# Nanobody variants against a Bacteroidales DUF4625 protein

The site on this DUF4625 domain-containing protein from Bacteroidales poses a mixed chemical problem. A loop crowded with aspartate and glutamate lies near strands bearing nonpolar side chains. Carboxylates are costly to take out of water, whereas nonpolar groups favor burial, and a binder has to accommodate both on one face.

Target sequence: MKQIIYILFMFFAFIACDDTKVGYLEVDEVSYDPNTMIVQKNPDEEEEADRIERKYPWVSSPIQGILGTYPIHYKIAGVHTSDGDVESFYNEVQLRGDSCFEVPFENSIKEGTYYIDVNIYNQGYSLVRDSLFIIVVE

Starting nanobody: ELQLVESGGGLVQAGGSLTVSCAASGFTFKTYFMHWSRQAPGKERELVATINSSGRTRYADTVKGRFTISRDNAKNTLYLQMNSLKPEDTAMYYCARTNRGPIYQFYWGQGTQVTVSG

Backbone model:
Amino acid sequence: MKQIIYILFMFFAFIACDDTKVGYLEVDEVSYDPNTMIVQKNPDEEEEADRIERKYPWVSSPIQGILGTYPIHYKIAGVHTSDGDVESFYNEVQLRGDSCFEVPFENSIKEGTYYIDVNIYNQGYSLVRDSLFIIVVE
Amino acid sequence: ELQLVESGGGLVQAGGSLTVSCAASGFTFKTYFMHWSRQAPGKERELVATINSSGRTRYADTVKGRFTISRDNAKNTLYLQMNSLKPEDTAMYYCARTNRGPIYQFYWGQGTQVTVSG
Repeated sequence: MKQIIYILFMFFAFIACDDTKVGYLEVDEVSYDPNTMIVQKNPDEEEEADRIERKYPWVSSPIQGILGTYPIHYKIAGVHTSDGDVESFYNEVQLRGDSCFEVPFENSIKEGTYYIDVNIYNQGYSLVRDSLFIIVVE
Repeated sequence: ELQLVESGGGLVQAGGSLTVSCAASGFTFKTYFMHWSRQAPGKERELVATINSSGRTRYADTVKGRFTISRDNAKNTLYLQMNSLKPEDTAMYYCARTNRGPIYQFYWGQGTQVTVSG
């Protein structure tokens, strides 16, 4: 009887802990720097000589100012544009696990300015920063 | 040694004009894209204007028609002419150079303060 009670109590205690939020996440002070990446479909031959030769993608700096419990994940929460095409953006642009935006050297993104909302999340919390990064395709 | 030194900031009334400049040294200035960015207190740094090595310019929507970026390659100097200034243009203004490589990054100057009153 006592051993069955101890086993049931331990089992019940583990189940009850599943609803508890763990850790923290603070995103009010996060930013990209620079906050705008200019992607050139016809890259400048002098400034971007190595990119042209090696065909490496356009990669943003990582997000700065994250405070939170690891692991922290990033995804695109939304994209807004008045002169571009959202579908062409989603077909080409990736947000990597270290918060860097990546655009292929050869891409089909319509020229325009894209304002990107970022979802930042961990086990216990999920927060969105609106228009945190800007990609200009020209 | 690579240096970007901004100057010409100050206090100006709304509707006024101001030019800030950036003296560059330690690299071949004429071959780099150069930029102006700004950071208001409590806000993220915003890319304001870019000028490429051939003089082609780009501006943020927030400053189009009011700000003009230019360069003097003989003097290794970058300029930002700011017209029709508004209180929301109050910020620390930073000169920047593109760093070449796969990561899109800048080398930053120390900044010059522009304060627009009224």

All structures here were predicted, and every effect on binding was judged computationally from the modelled interface, not measured. Residues are numbered sequentially along each chain, without an antibody numbering scheme. Each trial was built on and compared with the baseline, the best design up to that point.

## Trial 1: S53K

S53K, in CDR2, outperformed the starting design in silico. The serine had only grazed target D44 and E46 in the acidic loop. Lysine packed against D44 and formed salt bridges with both residues, so the gain probably came from a positive charge on a chain long enough to reach them. K53 entered the baseline.

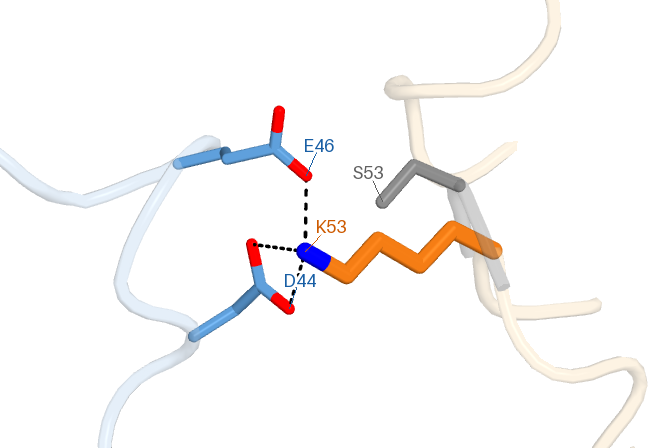
S53K beside target D44 and E46, with the old side chain in gray, the new one in orange and target residues in blue. Only one of the repeated predictions is pictured each time, with dashes for its possible hydrogen bonds; the description keeps to bonds found in a majority of the models.

## Trial 2: K30R/F33A

The CDR1 pair K30R/F33A outperformed the baseline in silico. Neither lysine nor arginine at position 30 held a consistent contact with the target. F33 had rested against target Q40, D44 and E47, and alanine gave up that packing while keeping the backbone hydrogen bond to E47. Elsewhere, binder T98 lost its contacts with E47, and binder R56 began to pack on target E138.

Removing an aromatic ring from among carboxylates may have helped, but the contacts did not clearly explain the gain, and neither mutation was tested alone. Both were carried forward.

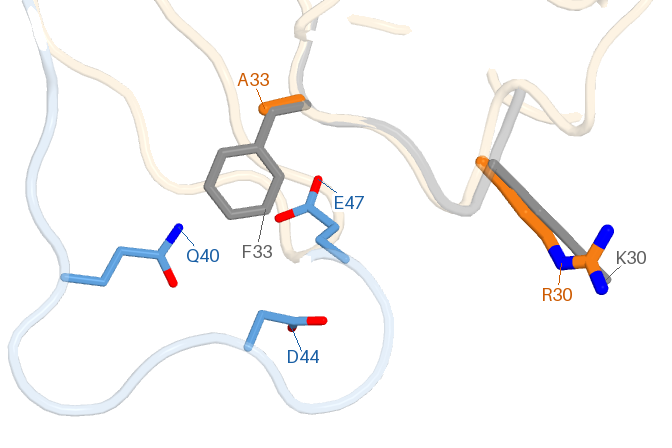
K30R/F33A, shown with target Q40, D44 and E47.

## Trial 3: T50D

With T50D in CDR2, the design underperformed the baseline by a wide margin in silico. Threonine had packed against I38 on a target strand, which aspartate scarcely reached. Binder L47 and D61 also lost their hydrogen bonds to target N35 and Y115, respectively, and binder R56 stopped packing on E138. A carboxylate was probably a poor neighbor for isoleucine, especially on an already acidic target. T50 was retained.

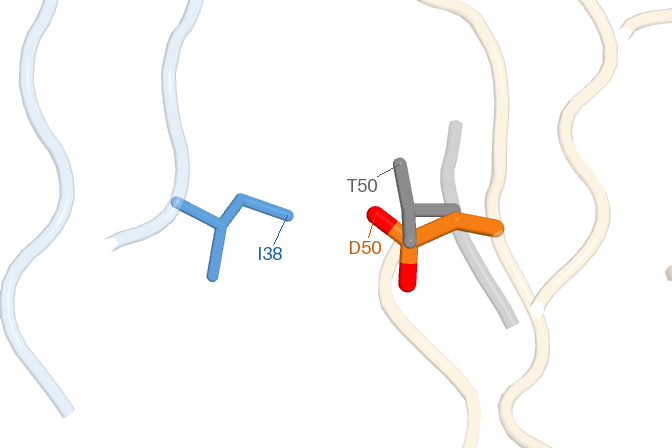
T50D next to target I38.

## Trial 4: G101Y

G101Y, in CDR3, greatly underperformed in silico. The glycine backbone had hydrogen-bonded to R51 in a target helix. The tyrosine variant could not be placed reliably on the target, so its contacts could not be read. The loop may have lacked room for a ring, or needed a backbone shape that glycine adopts more easily. The baseline kept G101.

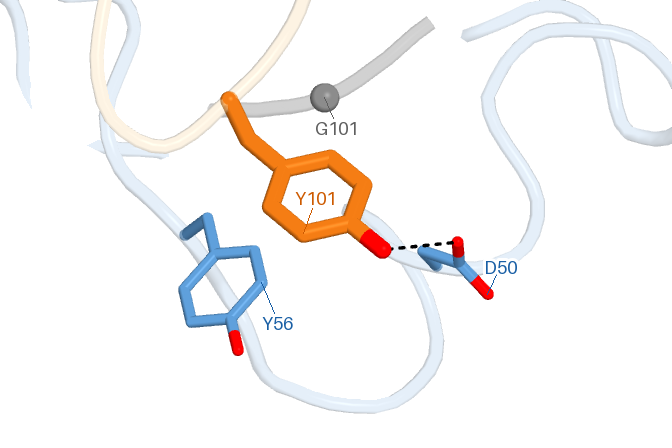
G101Y with target D50 and Y56.

## Trial 5: T50L/R56Q

The CDR2 combination T50L/R56Q underperformed heavily in silico and was dropped. In the baseline, T50 lay against target I38, while R56 packed on target E138 and formed a salt bridge with it. The variant's modelled position was too uncertain to show what replaced these contacts. Leucine may have been too bulky for the threonine's place, and glutamine could not supply a charge, but the two effects were not separable.

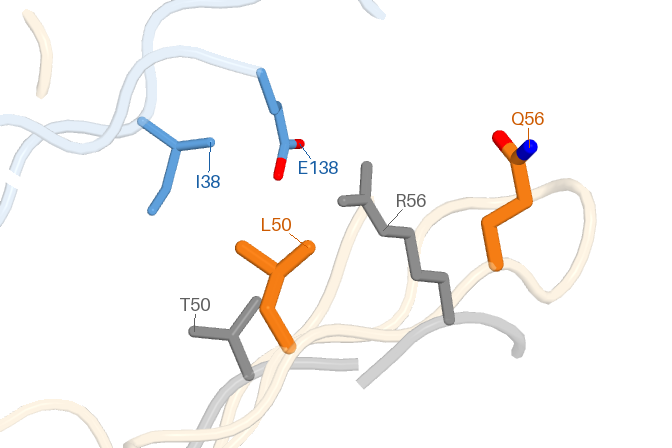
T50L/R56Q with target I38 and E138.

## Trial 6: N52R/R58Y

N52R/R58Y, also in CDR2, outperformed the baseline in silico. N52 had made no lasting contact, whereas arginine packed on and hydrogen-bonded to target Q40 and formed salt bridges with E47 and E138. At binder position 58, tyrosine gave up the old arginine's salt bridge to E138, kept its packing on V136 and added I38. Binder R30 gained a salt bridge to target E46, and K53 gained packing on E46 and a backbone hydrogen bond to E47, while binder A33 lost its bond to E47.

The pair plausibly sorted the chemistry better, putting charge among the carboxylates and a ring over the nonpolar strand residues. Both mutations joined the baseline, with their individual shares unknown.

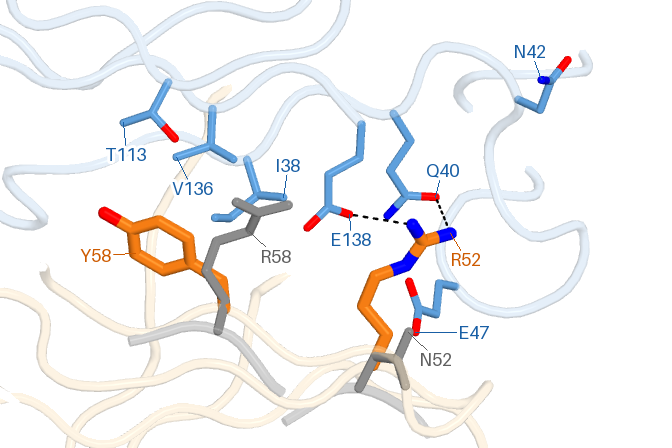
N52R/R58Y among target I38, Q40, E47, V136 and E138.

## Trial 7: R100G/F106W

In silico, the CDR3 pair R100G/F106W underperformed severely. R100 had hydrogen-bonded to the backbone of target E46 and E47, while glycine merely brushed target R51. Tryptophan at 106 packed on target P34 as phenylalanine had. The salt bridges from binder R30 to E46 and from R52 to E47 disappeared, and framework residues E44 and R45 picked up contacts with target N35.

This pattern suggested a shift away from the acidic loop, which either the missing arginine or the larger ring could have caused. Neither mutation was kept.

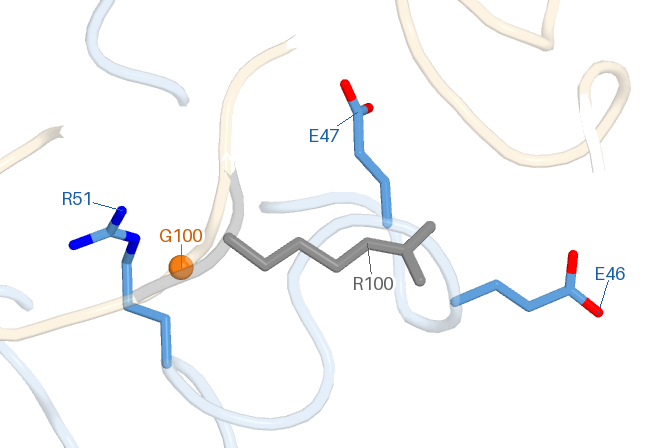
R100G with target E46, E47 and R51.

## Trial 8: K53N/Y58A

Combining K53N/Y58A in CDR2 gave a design that underperformed by a large margin in silico. Asparagine still reached target D44 and E46, but neutral hydrogen bonds replaced the lysine's salt bridges, and the packing on E46 was lost. Alanine left target I38 and V136 without the tyrosine's cover. Weaker charge pairing and reduced nonpolar burial could each have contributed, and the baseline stood.

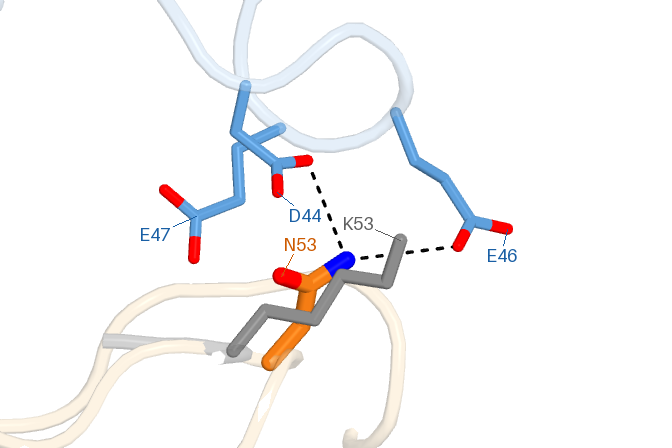
K53N beside target D44, E46 and E47.

## Trial 9: I103F

I103F, in CDR3, ran level with the baseline in silico. Phenylalanine lay against target V59 just as isoleucine had, and the larger side chain found no additional partner. I103 stayed.

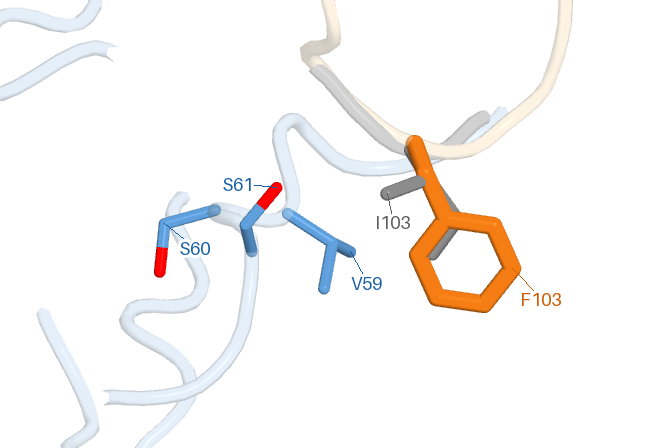
I103F along target V59, S60 and S61.

## Trial 10: Y32N

The CDR1 mutation Y32N made little difference in silico and was not adopted. Tyrosine and asparagine each made only glancing contact with target E47, which suggested that this side chain contributed little to the interface.

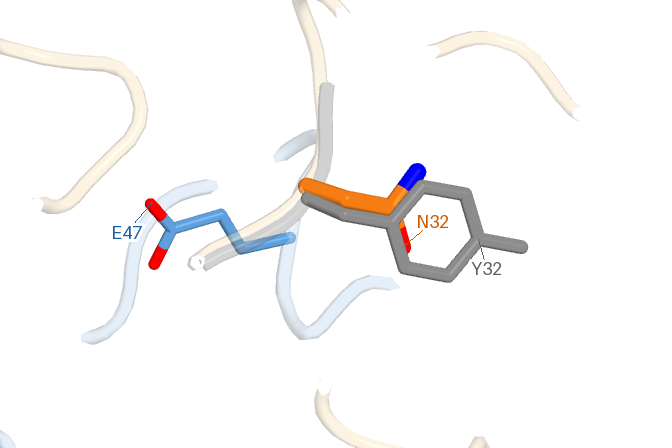
Y32N near target E47.

## Trial 11: R56K/Y104W

R56K/Y104W, spanning CDR2 and CDR3, roughly matched the baseline in silico. Lysine kept the packing on target E138 but not the salt bridge. Tryptophan covered the same target residues as tyrosine (P34, M37, I38 and W58) and preserved the backbone hydrogen bonds to V59 and S61. Its side chain bonded to the backbone of target T36 in place of I38. One large aromatic apparently could stand in for another, but the baseline remained unchanged.

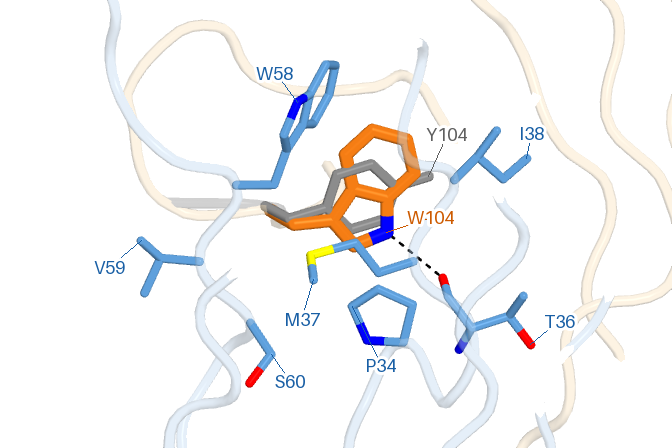
Y104W among target P34, T36, M37, I38, W58 and V59.

## Trial 12: Y104E/Q105H

The adjacent CDR3 mutations Y104E/Q105H underperformed in silico. Glutamate kept the backbone hydrogen bonds and the packing on target P34 and M37, but lost the tyrosine's contacts with I38 and W58. Binder R100 also lost its hydrogen bond to the backbone of target E46. Position 105 was peripheral as either glutamine or histidine, so trading a ring for a charge in nonpolar surroundings seemed the likelier cause, though it was not isolated. The pair was discarded.

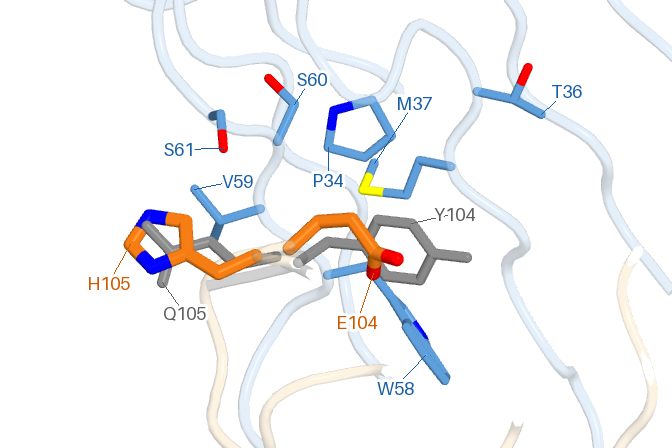
Y104E/Q105H with target P34, M37, W58, V59 and S61.

## Trial 13: K53R/Y58I

K53R/Y58I, in CDR2, performed on a par with the baseline in silico. Arginine reproduced the lysine's contacts, including the salt bridges to target D44 and E46. Isoleucine packed on target I38 but not V136, and binder Y104 lost its hydrogen bond to the I38 backbone. Set beside K53N/Y58A, this suggested that a cation at 53 together with a sizeable hydrophobic group at 58 mattered more than the exact residues. K53 and Y58 were retained.

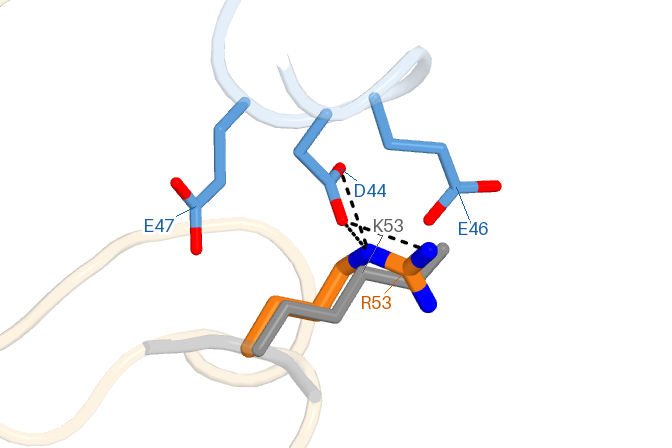
K53R beside target D44, E46 and E47.

## Trial 14: R56Y/Y104M

The variant carrying R56Y/Y104M underperformed in silico and was set aside. Tyrosine at binder position 56 still packed on target E138, with a hydrogen bond replacing the salt bridge. Methionine at 104 behaved much as glutamate had, keeping target P34, M37 and the backbone bonds while losing I38 and W58. Binder R100 again let go of the E46 backbone. Nonpolar character alone may therefore have been insufficient at 104, although the lost charge at 56 could also have counted.

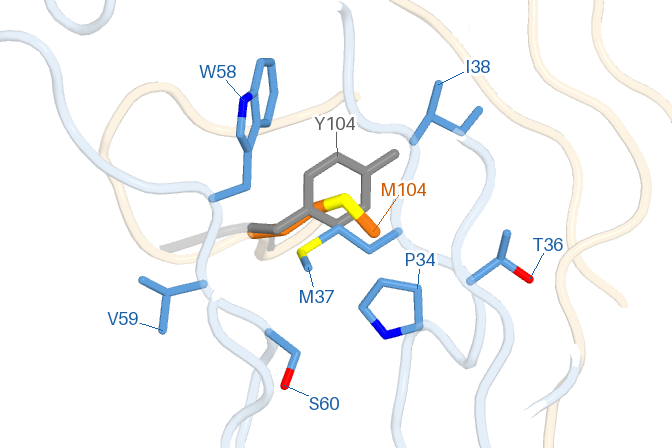
Y104M among target P34, M37, I38, W58 and V59.

## Trial 15: P102I/I103E

No clear change in silico followed P102I/I103E in CDR3. Isoleucine at 102 lost the proline's backbone hydrogen bond to target R51 but extended its packing from target Y56 to P57 and V59. Glutamate at 103 left V59 to pack on and hydrogen-bond with target S61, and framework W108 stopped packing on target D33. Gains and losses may have cancelled, and neither mutation was carried forward.

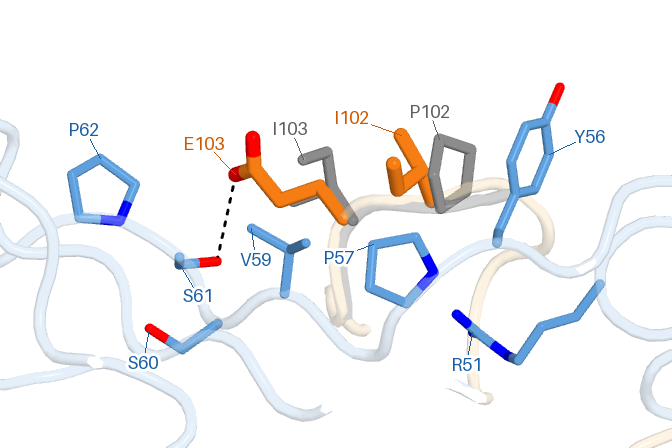
P102I/I103E with target R51, Y56, P57, V59 and S61.

## Trial 16: I103M

I103M neither outperformed nor underperformed the baseline appreciably in silico. Methionine lay against target S61 instead of V59. Together with the phenylalanine and glutamate variants, this pointed to a tolerant CDR3 position. Isoleucine was kept.

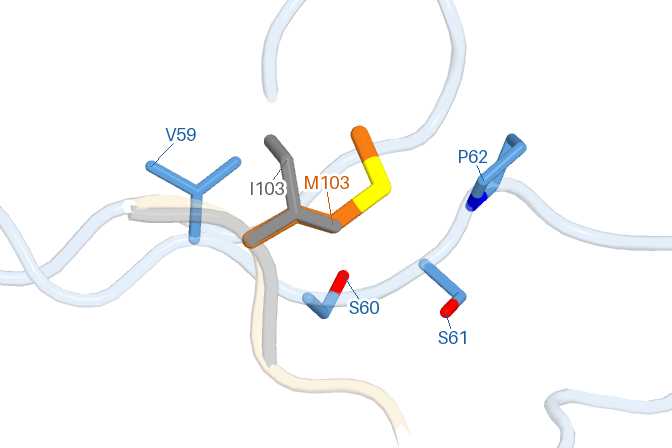
I103M along target V59, S60, S61 and P62.

## The resulting design: K30R/F33A/N52R/S53K/R58Y

The best design of the series was the baseline set in trial 6. It far outperformed the starting nanobody in silico, and its interface was predicted with confidence.

Final sequence: ELQLVESGGGLVQAGGSLTVSCAASGFTFRTYAMHWSRQAPGKERELVATIRKSGRTYYADTVKGRFTISRDNAKNTLYLQMNSLKPEDTAMYYCARTNRGPIYQFYWGQGTQVTVSG

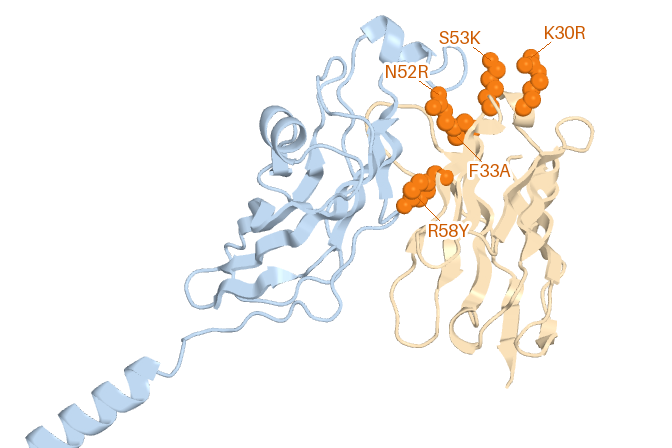
The whole final complex, with the target in pale blue, the binder in pale orange and the side chains that differ from the start as orange spheres.

## What the predictions favor against this target

The predictions favor long, positively charged side chains facing target D44, E46, E47 and E138. The clearest evidence is at binder position 53, where lysine helped on its own and arginine made the same contacts. Binder R30, R52, R56 and R100 complete this polar network, though each was changed only alongside another mutation.

The nonpolar surface appears to need side chains of suitable size. A tyrosine or isoleucine at binder position 58 covers target I38, with a small threonine at 50 against the same residue. A large aromatic at 104, tyrosine or tryptophan, spans target P34, M37, I38 and W58 while its backbone pairs with V59. Binder positions 32 and 103 leave room for variation.

The predictions argue against aspartate at 50 and tyrosine in place of G101. On the less direct evidence of paired mutations, they also disfavor leucine at 50, removing the ring at 104, cutting back the side chains at 58 or 100, and neutralizing the cations that face the target's carboxylates.